The target here is a contact-dependent growth inhibition system immunity protein from Actinomycetes, a kind of protein that protects a bacterium from a toxin delivered by its neighbours. The binder is a nanobody of 124 residues. All the structures and all the binding outcomes below were predicted by computer, and nothing was measured at the bench.

Target sequence: MTAAPDPRRSVEQLTRSHWPDPPPGATRLVTVAHALRRRPVGELTVEQLRLLIGQRIDLPHLLPLALRVLRADPLAEGDLYPGDLLAAVLRCTAEDWSGCPGAEAEVRELARTSGIRP

Starting nanobody: QVQLQESGGGLEQAGDSLRLSCAASGLTFSTSAMGWFRQAPGKEREFVAYINWDDGRTYYTNSVKGRFTISRDNAKNTVYLQMNSLKPEDTAVYYCARGGSGIYGRLAEWAEYWGQGTQVTVSS

Predicted complex (target, then binder):
Amino acid sequence: MTAAPDPRRSVEQLTRSHWPDPPPGATRLVTVAHALRRRPVGELTVEQLRLLIGQRIDLPHLLPLALRVLRADPLAEGDLYPGDLLAAVLRCTAEDWSGCPGAEAEVRELARTSGIRP
Amino acid sequence: QVQLQESGGGLEQAGDSLRLSCAASGLTFSTSAMGWFRQAPGKEREFVAYINWDDGRTYYTNSVKGRFTISRDNAKNTVYLQMNSLKPEDTAVYYCARGGSGIYGRLAEWAEYWGQGTQVTVSS
């Protein structure tokens, strides 16, 4: 289907959407999210991918990447428990999937066969 | 030029152990992540394990957790895969690969360099 994105590119580069620097006093979550958007996507850990998806950041690029990880290992684990990435993806809403045709059905099938719940 | 050479494959019985080695040349290991993939006949190449060079963290596909251990030796520019409690399902050609850290090490399409592979066969 579509060629995989260059793993050396960040989400900021892929979206061409440059967030201004976090304001002074920004929370750690805000500061981390800004930093992760500038990190090459191939260098994101499973936990960092889980974090961005949980914050609903740049889902049209991050959900397909998460699916590539989950096809290979539906029980891929960030910092919480085996399958915590899939659980985070399962919490996405219909609006979140609008940029990712067919992905919701695939994710539900992976969850069904692996026993993972949101 | 980067070259990766696997060794240590062989025929084992279920329950046995085997250690694979991957010798690298033509690069500095201090800036790379290294990993192992495997390919059974008629299947796609799948992720097994990788190690981040920066922090030494290791990651495994779920089916090998607790049985396989990835490690490296900087002085020898070598990455190892210790495979304990082998099962017939572990039968495959095992490939060493080099790429970036993070999820980059989990996705075969993002590996920059591959070894030639070493056959591991586990009989019941």

Residues are numbered straight along each chain. In its modelled pose, the nanobody leaned mostly on its long CDR3 loop. Binder I103 sat against target G42, V46, L65 and V69, and its backbone hydrogen-bonded to the backbones of G42 and L44. Next to it, Y104 covered P7 and G42, and L107 lay on R68 and V69. W110 spread over A4, P5, P7, G42 and L65. Charged pairs ringed this greasy centre: binder R106 with target D73, E109 with R68, E112 with R8, and framework K65 with E77.

Step 1 was Y104->E + L107->I. Predicted affinity fell sharply, so the starting design stayed the best design so far. Y104 had rested on target P7 and G42, and L107 on R68 and V69; with both changed, the model found no pose it could trust. A likely reason is that glutamate swaps an aromatic ring for a charge beside P7, though the two changes weren't separated.

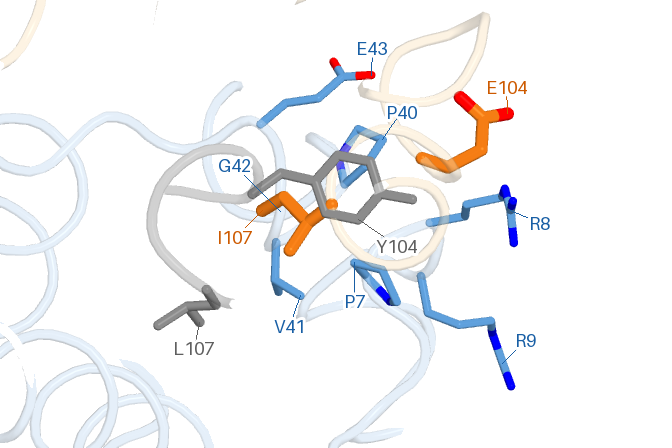
Close-up of Y104->E + L107->I laid onto the earlier pose, with the old side chains gray, the new ones orange and target residues including P7, G42 and E43 blue. These views use one predicted model apiece and draw its polar contacts as dashes; some don't hold up in repeat predictions, and the text doesn't count them.

Step 2 was I103->M + Y104->F. Computed binding went down, and the starting design was kept. I103 had filled a greasy patch formed by target G42, V46, L65 and V69, while Y104 touched P7 and G42. Methionine and phenylalanine are both hydrophobic, so lost greasiness is a poor explanation. The pose was uncertain, and the contacts don't show which change hurt.

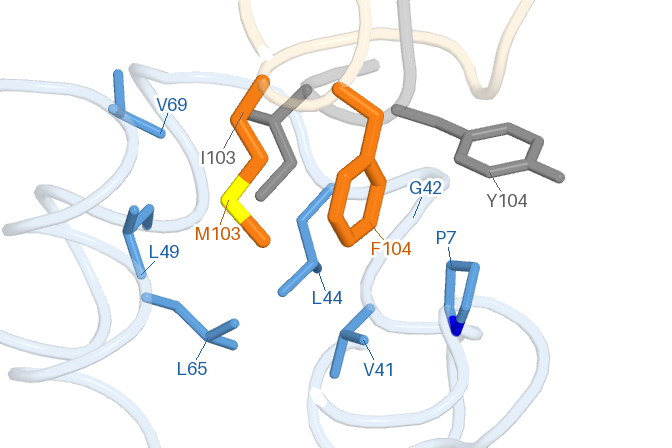
Close-up of I103->M + Y104->F near target P7, G42, L49, L65 and V69.

Step 3 was S101->G + R106->Y. The modelled interaction got stronger, and this became the best design so far. R106 had paired with target D73 and touched V46. Y106 kept hold of D73 through a hydrogen bond and also lay on V69 and A72, perhaps because tyrosine combines an aromatic ring with a polar group. Nearby, binder F47 and T61 gained contacts with A72, and K65 moved its salt bridge from E77 to D73. Position 101 only grazed G42 and E43 before and after, so its share is unclear.

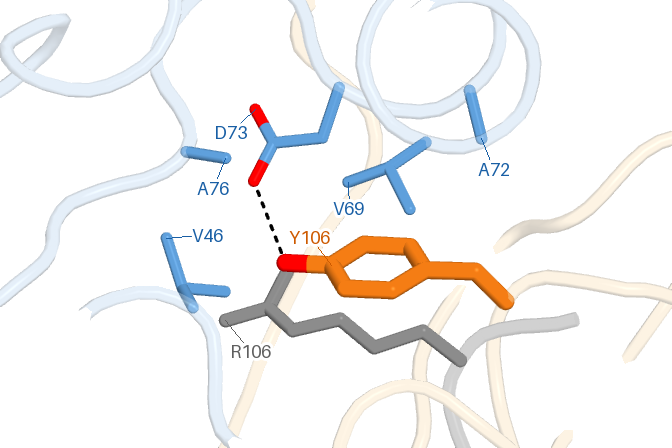
Close-up of R106->Y near target V46, V69, A72, D73 and A76.

Step 4 was Y106->L + L107->R. The pair was predicted to diminish binding severely, so the step 3 design stayed in place. Y106 had been bonded to target D73, and L107 had covered R68. No reliable pose came back. Arginine at 107 would put a positive charge next to the positive R68, which probably didn't help, but leucine at 106 may share the blame.

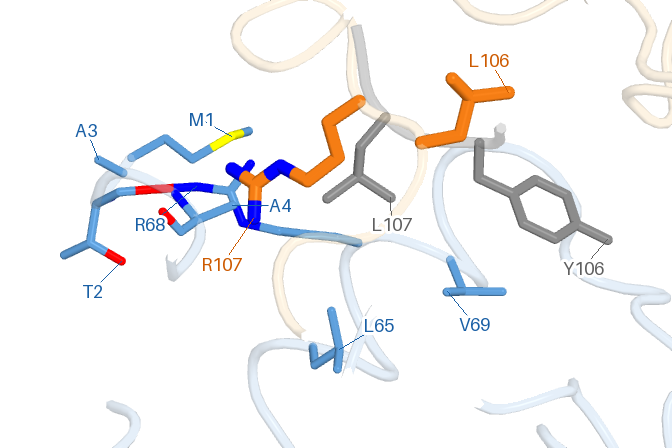
Close-up of Y106->L + L107->R laid onto the earlier pose, near target A4, L65, R68 and V69.

Step 5 was G102->Y + W110->I. Predicted affinity dropped a long way, and the best design so far was unchanged. W110 had covered target A4, P5, P7, V41, G42 and L65, and its side chain hydrogen-bonded to the backbone of P5. Isoleucine is smaller and has no aromatic ring, so it probably couldn't replace that coverage. G102 had only brushed G42, E43 and L44, and the model gave no dependable picture of the new pair.

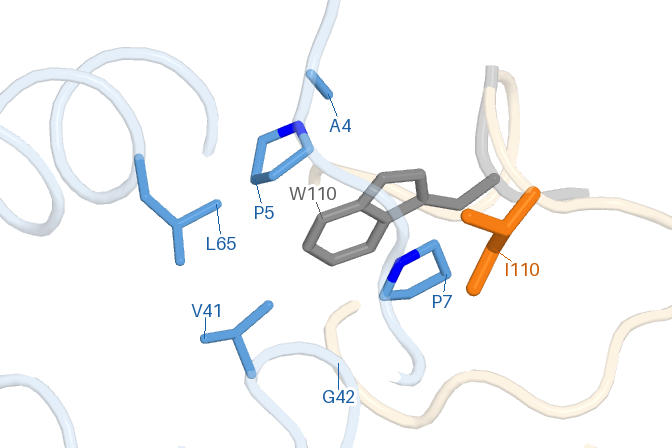
Close-up of W110->I laid onto the earlier pose, near target A4, P5, P7, V41, G42 and L65.

Step 6 was G102->F + Y106->L. Computed binding went down heavily, and the step 3 design was kept. Leucine's side chain can't make the hydrogen bond that Y106 had with target D73, which may be part of the trouble. The other change put a large ring where glycine had lightly touched G42, E43 and L44. The predicted pose was too uncertain to divide the blame.

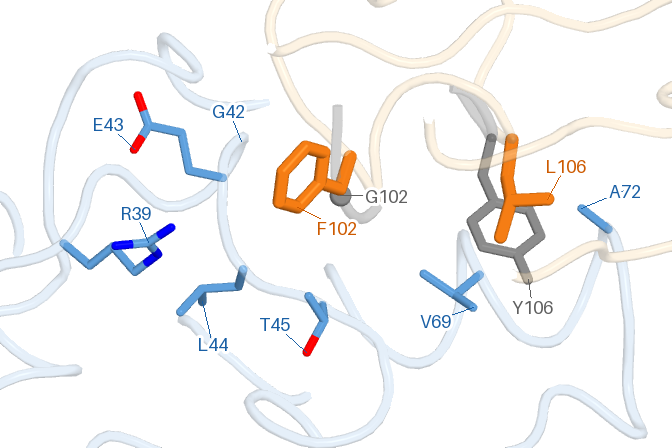
Close-up of G102->F + Y106->L near target G42, E43, L44, V69 and A72.

Step 7 was G102->S + I103->N. The modelled interaction got much weaker, so nothing was carried forward. I103 had been buried against target G42, T45, V46, L65 and V69. Asparagine is polar and probably suits that greasy patch badly. Serine at 102 was a small change, but it wasn't tested alone, and no trustworthy pose emerged.

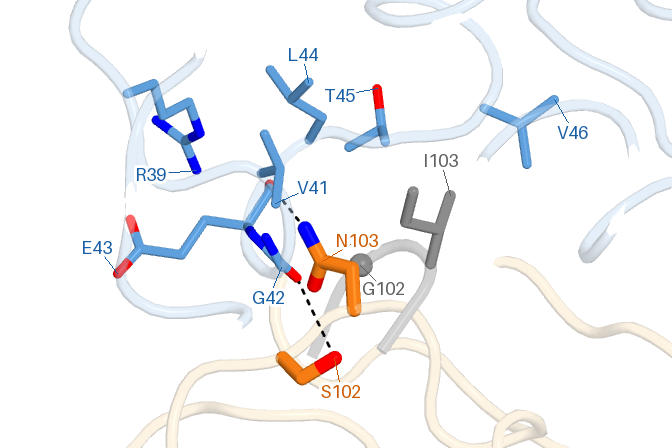
Close-up of G102->S + I103->N near target V41, G42, L44, T45 and V46.

Step 8 was G102->A + Y106->R. The pair was expected to hurt binding badly, and the best design so far held. Arginine at 106 had paired with target D73 in the starting design, so its charge is not an obvious problem. What it lacks is the aromatic ring that Y106 laid on V69 and A72, a plausible but unproven cause. The model was unsure of the new pose.

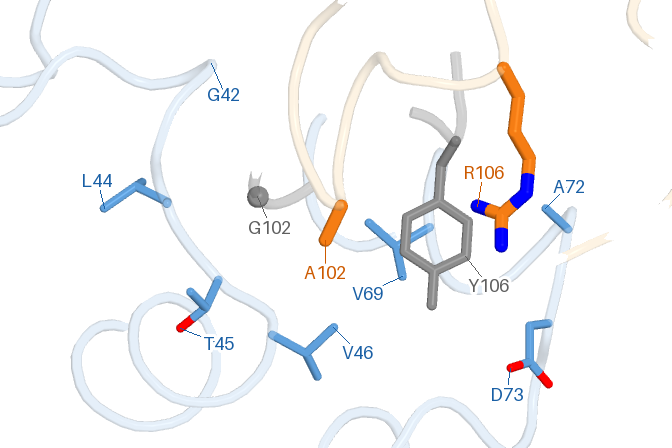
Close-up of G102->A + Y106->R near target G42, V46, V69, A72 and D73.

Step 9 was G102->Y + Y106->W. Predicted affinity fell steeply, and the step 3 design remained the reference. Tryptophan is aromatic like the tyrosine it replaced, which had touched target V69, A72 and D73, so aromaticity alone evidently wasn't enough for this pair. Added bulk at both positions may have crowded the loop, but without a settled pose that stays a guess.

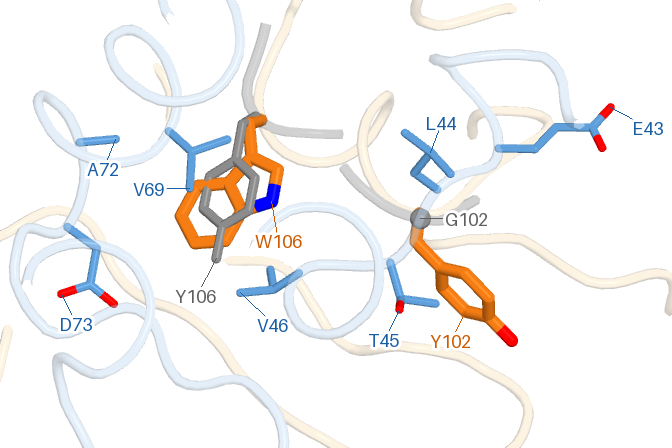
Close-up of G102->Y + Y106->W near target E43, L44, V69, A72 and D73.

Step 10 was Y106->L + E112->M. Computed binding went down by a wide margin, so neither change was kept. The first gave up a side chain that could hydrogen-bond to target D73; the second removed the negative charge that E112 had paired with R8. Losing polar partners is a reasonable suspicion, but the pair can't say which loss mattered, and the pose was again unclear.

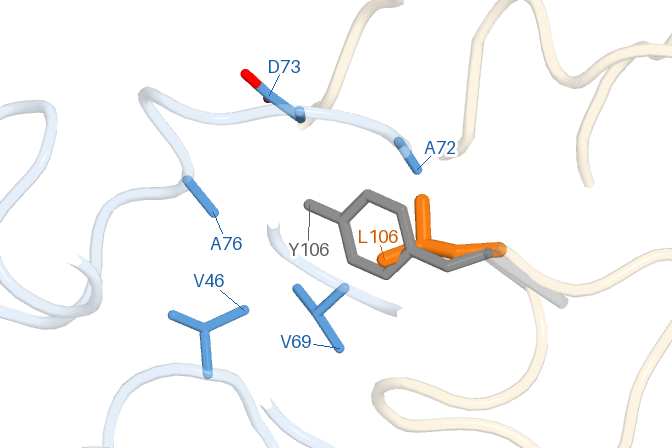
Close-up of Y106->L near target V46, V69, A72, D73 and A76.

Step 11 was G105->M + W110->Y. The modelled interaction got far stronger, and this became the best design so far. Y110 touched only target P7 and R8, giving up W110's wider coverage and its bond to P5. In exchange, the side chains of Y59 and Y104 gained hydrogen bonds to the backbones of E77 and P7, and Y104 also reached R8. The salt bridge from E112 to R8 disappeared. A smaller ring at 110 may have let its neighbours settle better. M105 had no steady target contact, so its role is unexplained.

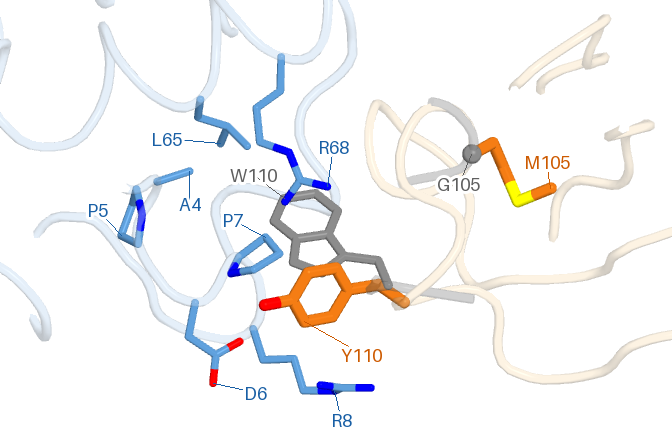
Close-up of G105->M + W110->Y near target A4, P5, P7, R8 and L65.

Step 12 was L107->D + Y110->D. The pair was predicted to cut binding severely, and the step 11 design stayed. L107 had covered target P7 and R68, and Y110 had covered P7 and R8. Aspartate's negative charge might seem welcome beside two arginines, but it is small and polar, a likely poor substitute for greasy or aromatic contact with P7. No firm pose was found.

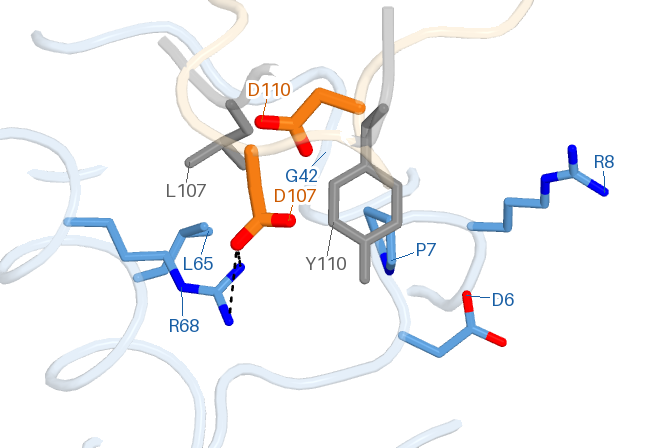
Close-up of L107->D + Y110->D near target P7, R8, G42, L65 and R68.

Step 13 was L107->T + E109->D. Predicted affinity fell sharply, leaving the best design so far as it was. This time the pose was readable. D109 kept the salt bridge with target R68, while T107 still touched R68 but lost P7, perhaps because threonine is smaller and more polar than leucine. Y104 and Y110 both lost their contact with R8. A surviving salt bridge clearly didn't rescue the pair.

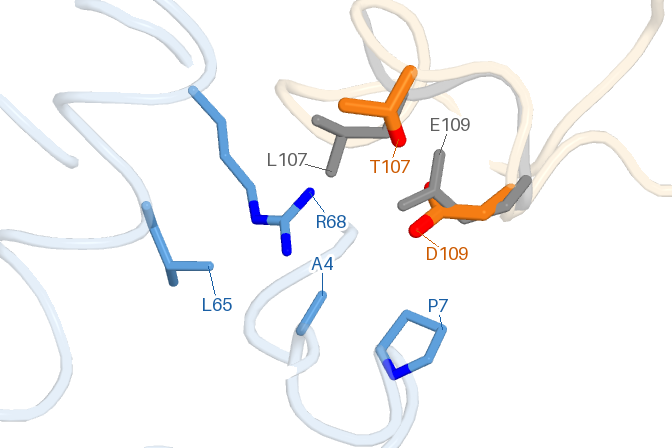
Close-up of L107->T + E109->D near target A4, P7, L65 and R68.

Step 14 was G101->L + Y104->F. Computed binding went down strongly, and the step 11 design was kept. F104 touched target P7, V41, G42 and L65, but position 104 lost its side-chain bond to the backbone of P7 and its backbone bond to G42. Phenylalanine has no polar group to replace the first. Farther off, R57 lost its salt bridge with D79 and its bond to G78. L101 still only grazed G42, so its part is uncertain.

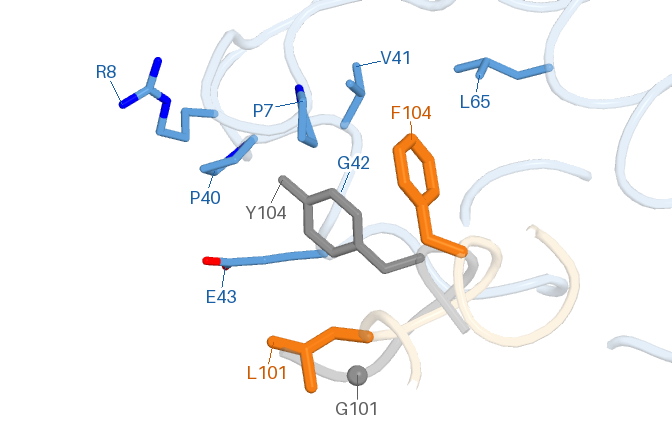
Close-up of G101->L + Y104->F near target P7, R8, V41, G42 and L65.

Step 15 was L107->F + A111->I. The pair was predicted to boost binding, and it became the best design so far. L107 had touched target P7 and R68; F107 sat on R68 and V69 instead. Its larger aromatic surface may suit that spot better. Position 111 had no steady contact with the target before or after, so the contacts don't reveal what I111 contributed.

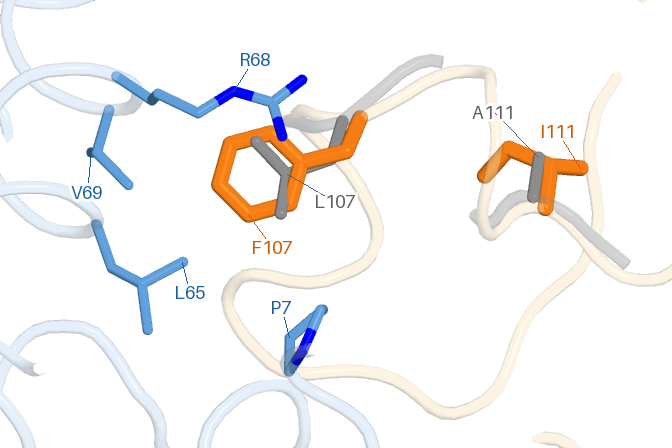
Close-up of L107->F + A111->I near target P7, L65, R68 and V69.

Step 16 was Y106->F + F107->L. The modelled interaction got weaker, so the step 15 design was kept. F106 touched target V46 and V69 but lost the hydrogen bond to D73, and L107 kept R68 but lost V69. Several small contacts appeared elsewhere, including one between Y59 and A76, without making up the difference. The missing polar group at 106 is a likely contributor, though the change at 107 was tested with it.

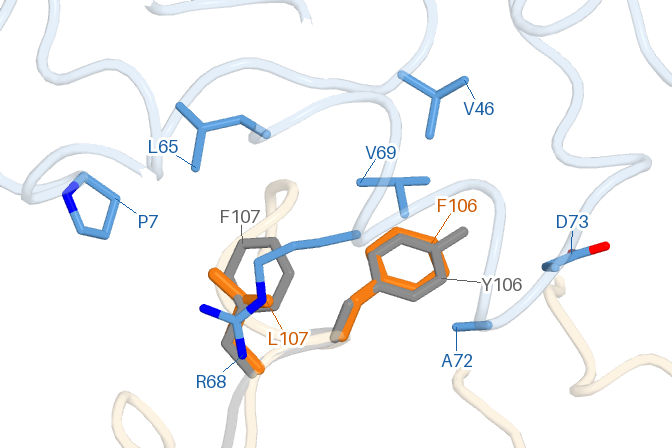
Close-up of Y106->F + F107->L near target V46, R68, V69, A72 and D73.

The overall best was therefore the step 15 design, with S101->G, R106->Y, G105->M, W110->Y, L107->F and A111->I. Its predicted affinity was far above that of the starting nanobody.

Final nanobody: QVQLQESGGGLEQAGDSLRLSCAASGLTFSTSAMGWFRQAPGKEREFVAYINWDDGRTYYTNSVKGRFTISRDNAKNTVYLQMNSLKPEDTAVYYCARGGGGIYMYFAEYIEYWGQGTQVTVSS

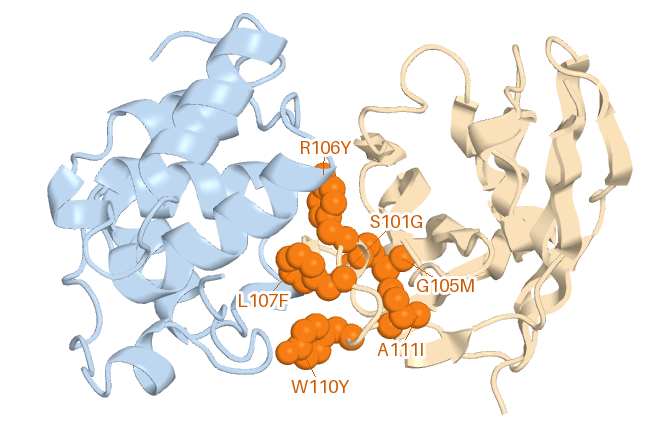
The whole final complex, with the target pale blue, the binder pale orange and the side chains that differ from the start shown as orange spheres.

So what does this target want from a binder? The predictions favor a greasy, aromatic CDR3 with a few well-placed polar contacts. At 103, keep isoleucine against G42, L49 and V69; methionine and asparagine both came out worse, each in a pair. At 104, tyrosine looks best, since it covers P7 and bonds to its backbone; glutamate and phenylalanine fared worse in every pair tried.

At 106, tyrosine reaches both V69 and D73. Pairs that replaced it with leucine, arginine, tryptophan or phenylalanine all lost ground. At 107, phenylalanine over R68 and V69 is favored, and polar or charged side chains are best avoided. At 110, a tyrosine on P7 and R8 is favored over isoleucine or aspartate, and it came in with the largest gain, although G105->M came with it.

Around that core, the final model has E109 paired with R68, K65 with D73 and R57 with D79, so acids facing R68 and basic residues facing D73 and D79 make sense. The E112 pairing with R8 looks dispensable, since it vanished in the step that gained most. Be wary of side chains at 102: every pair that replaced that glycine did badly, though it was never tested alone.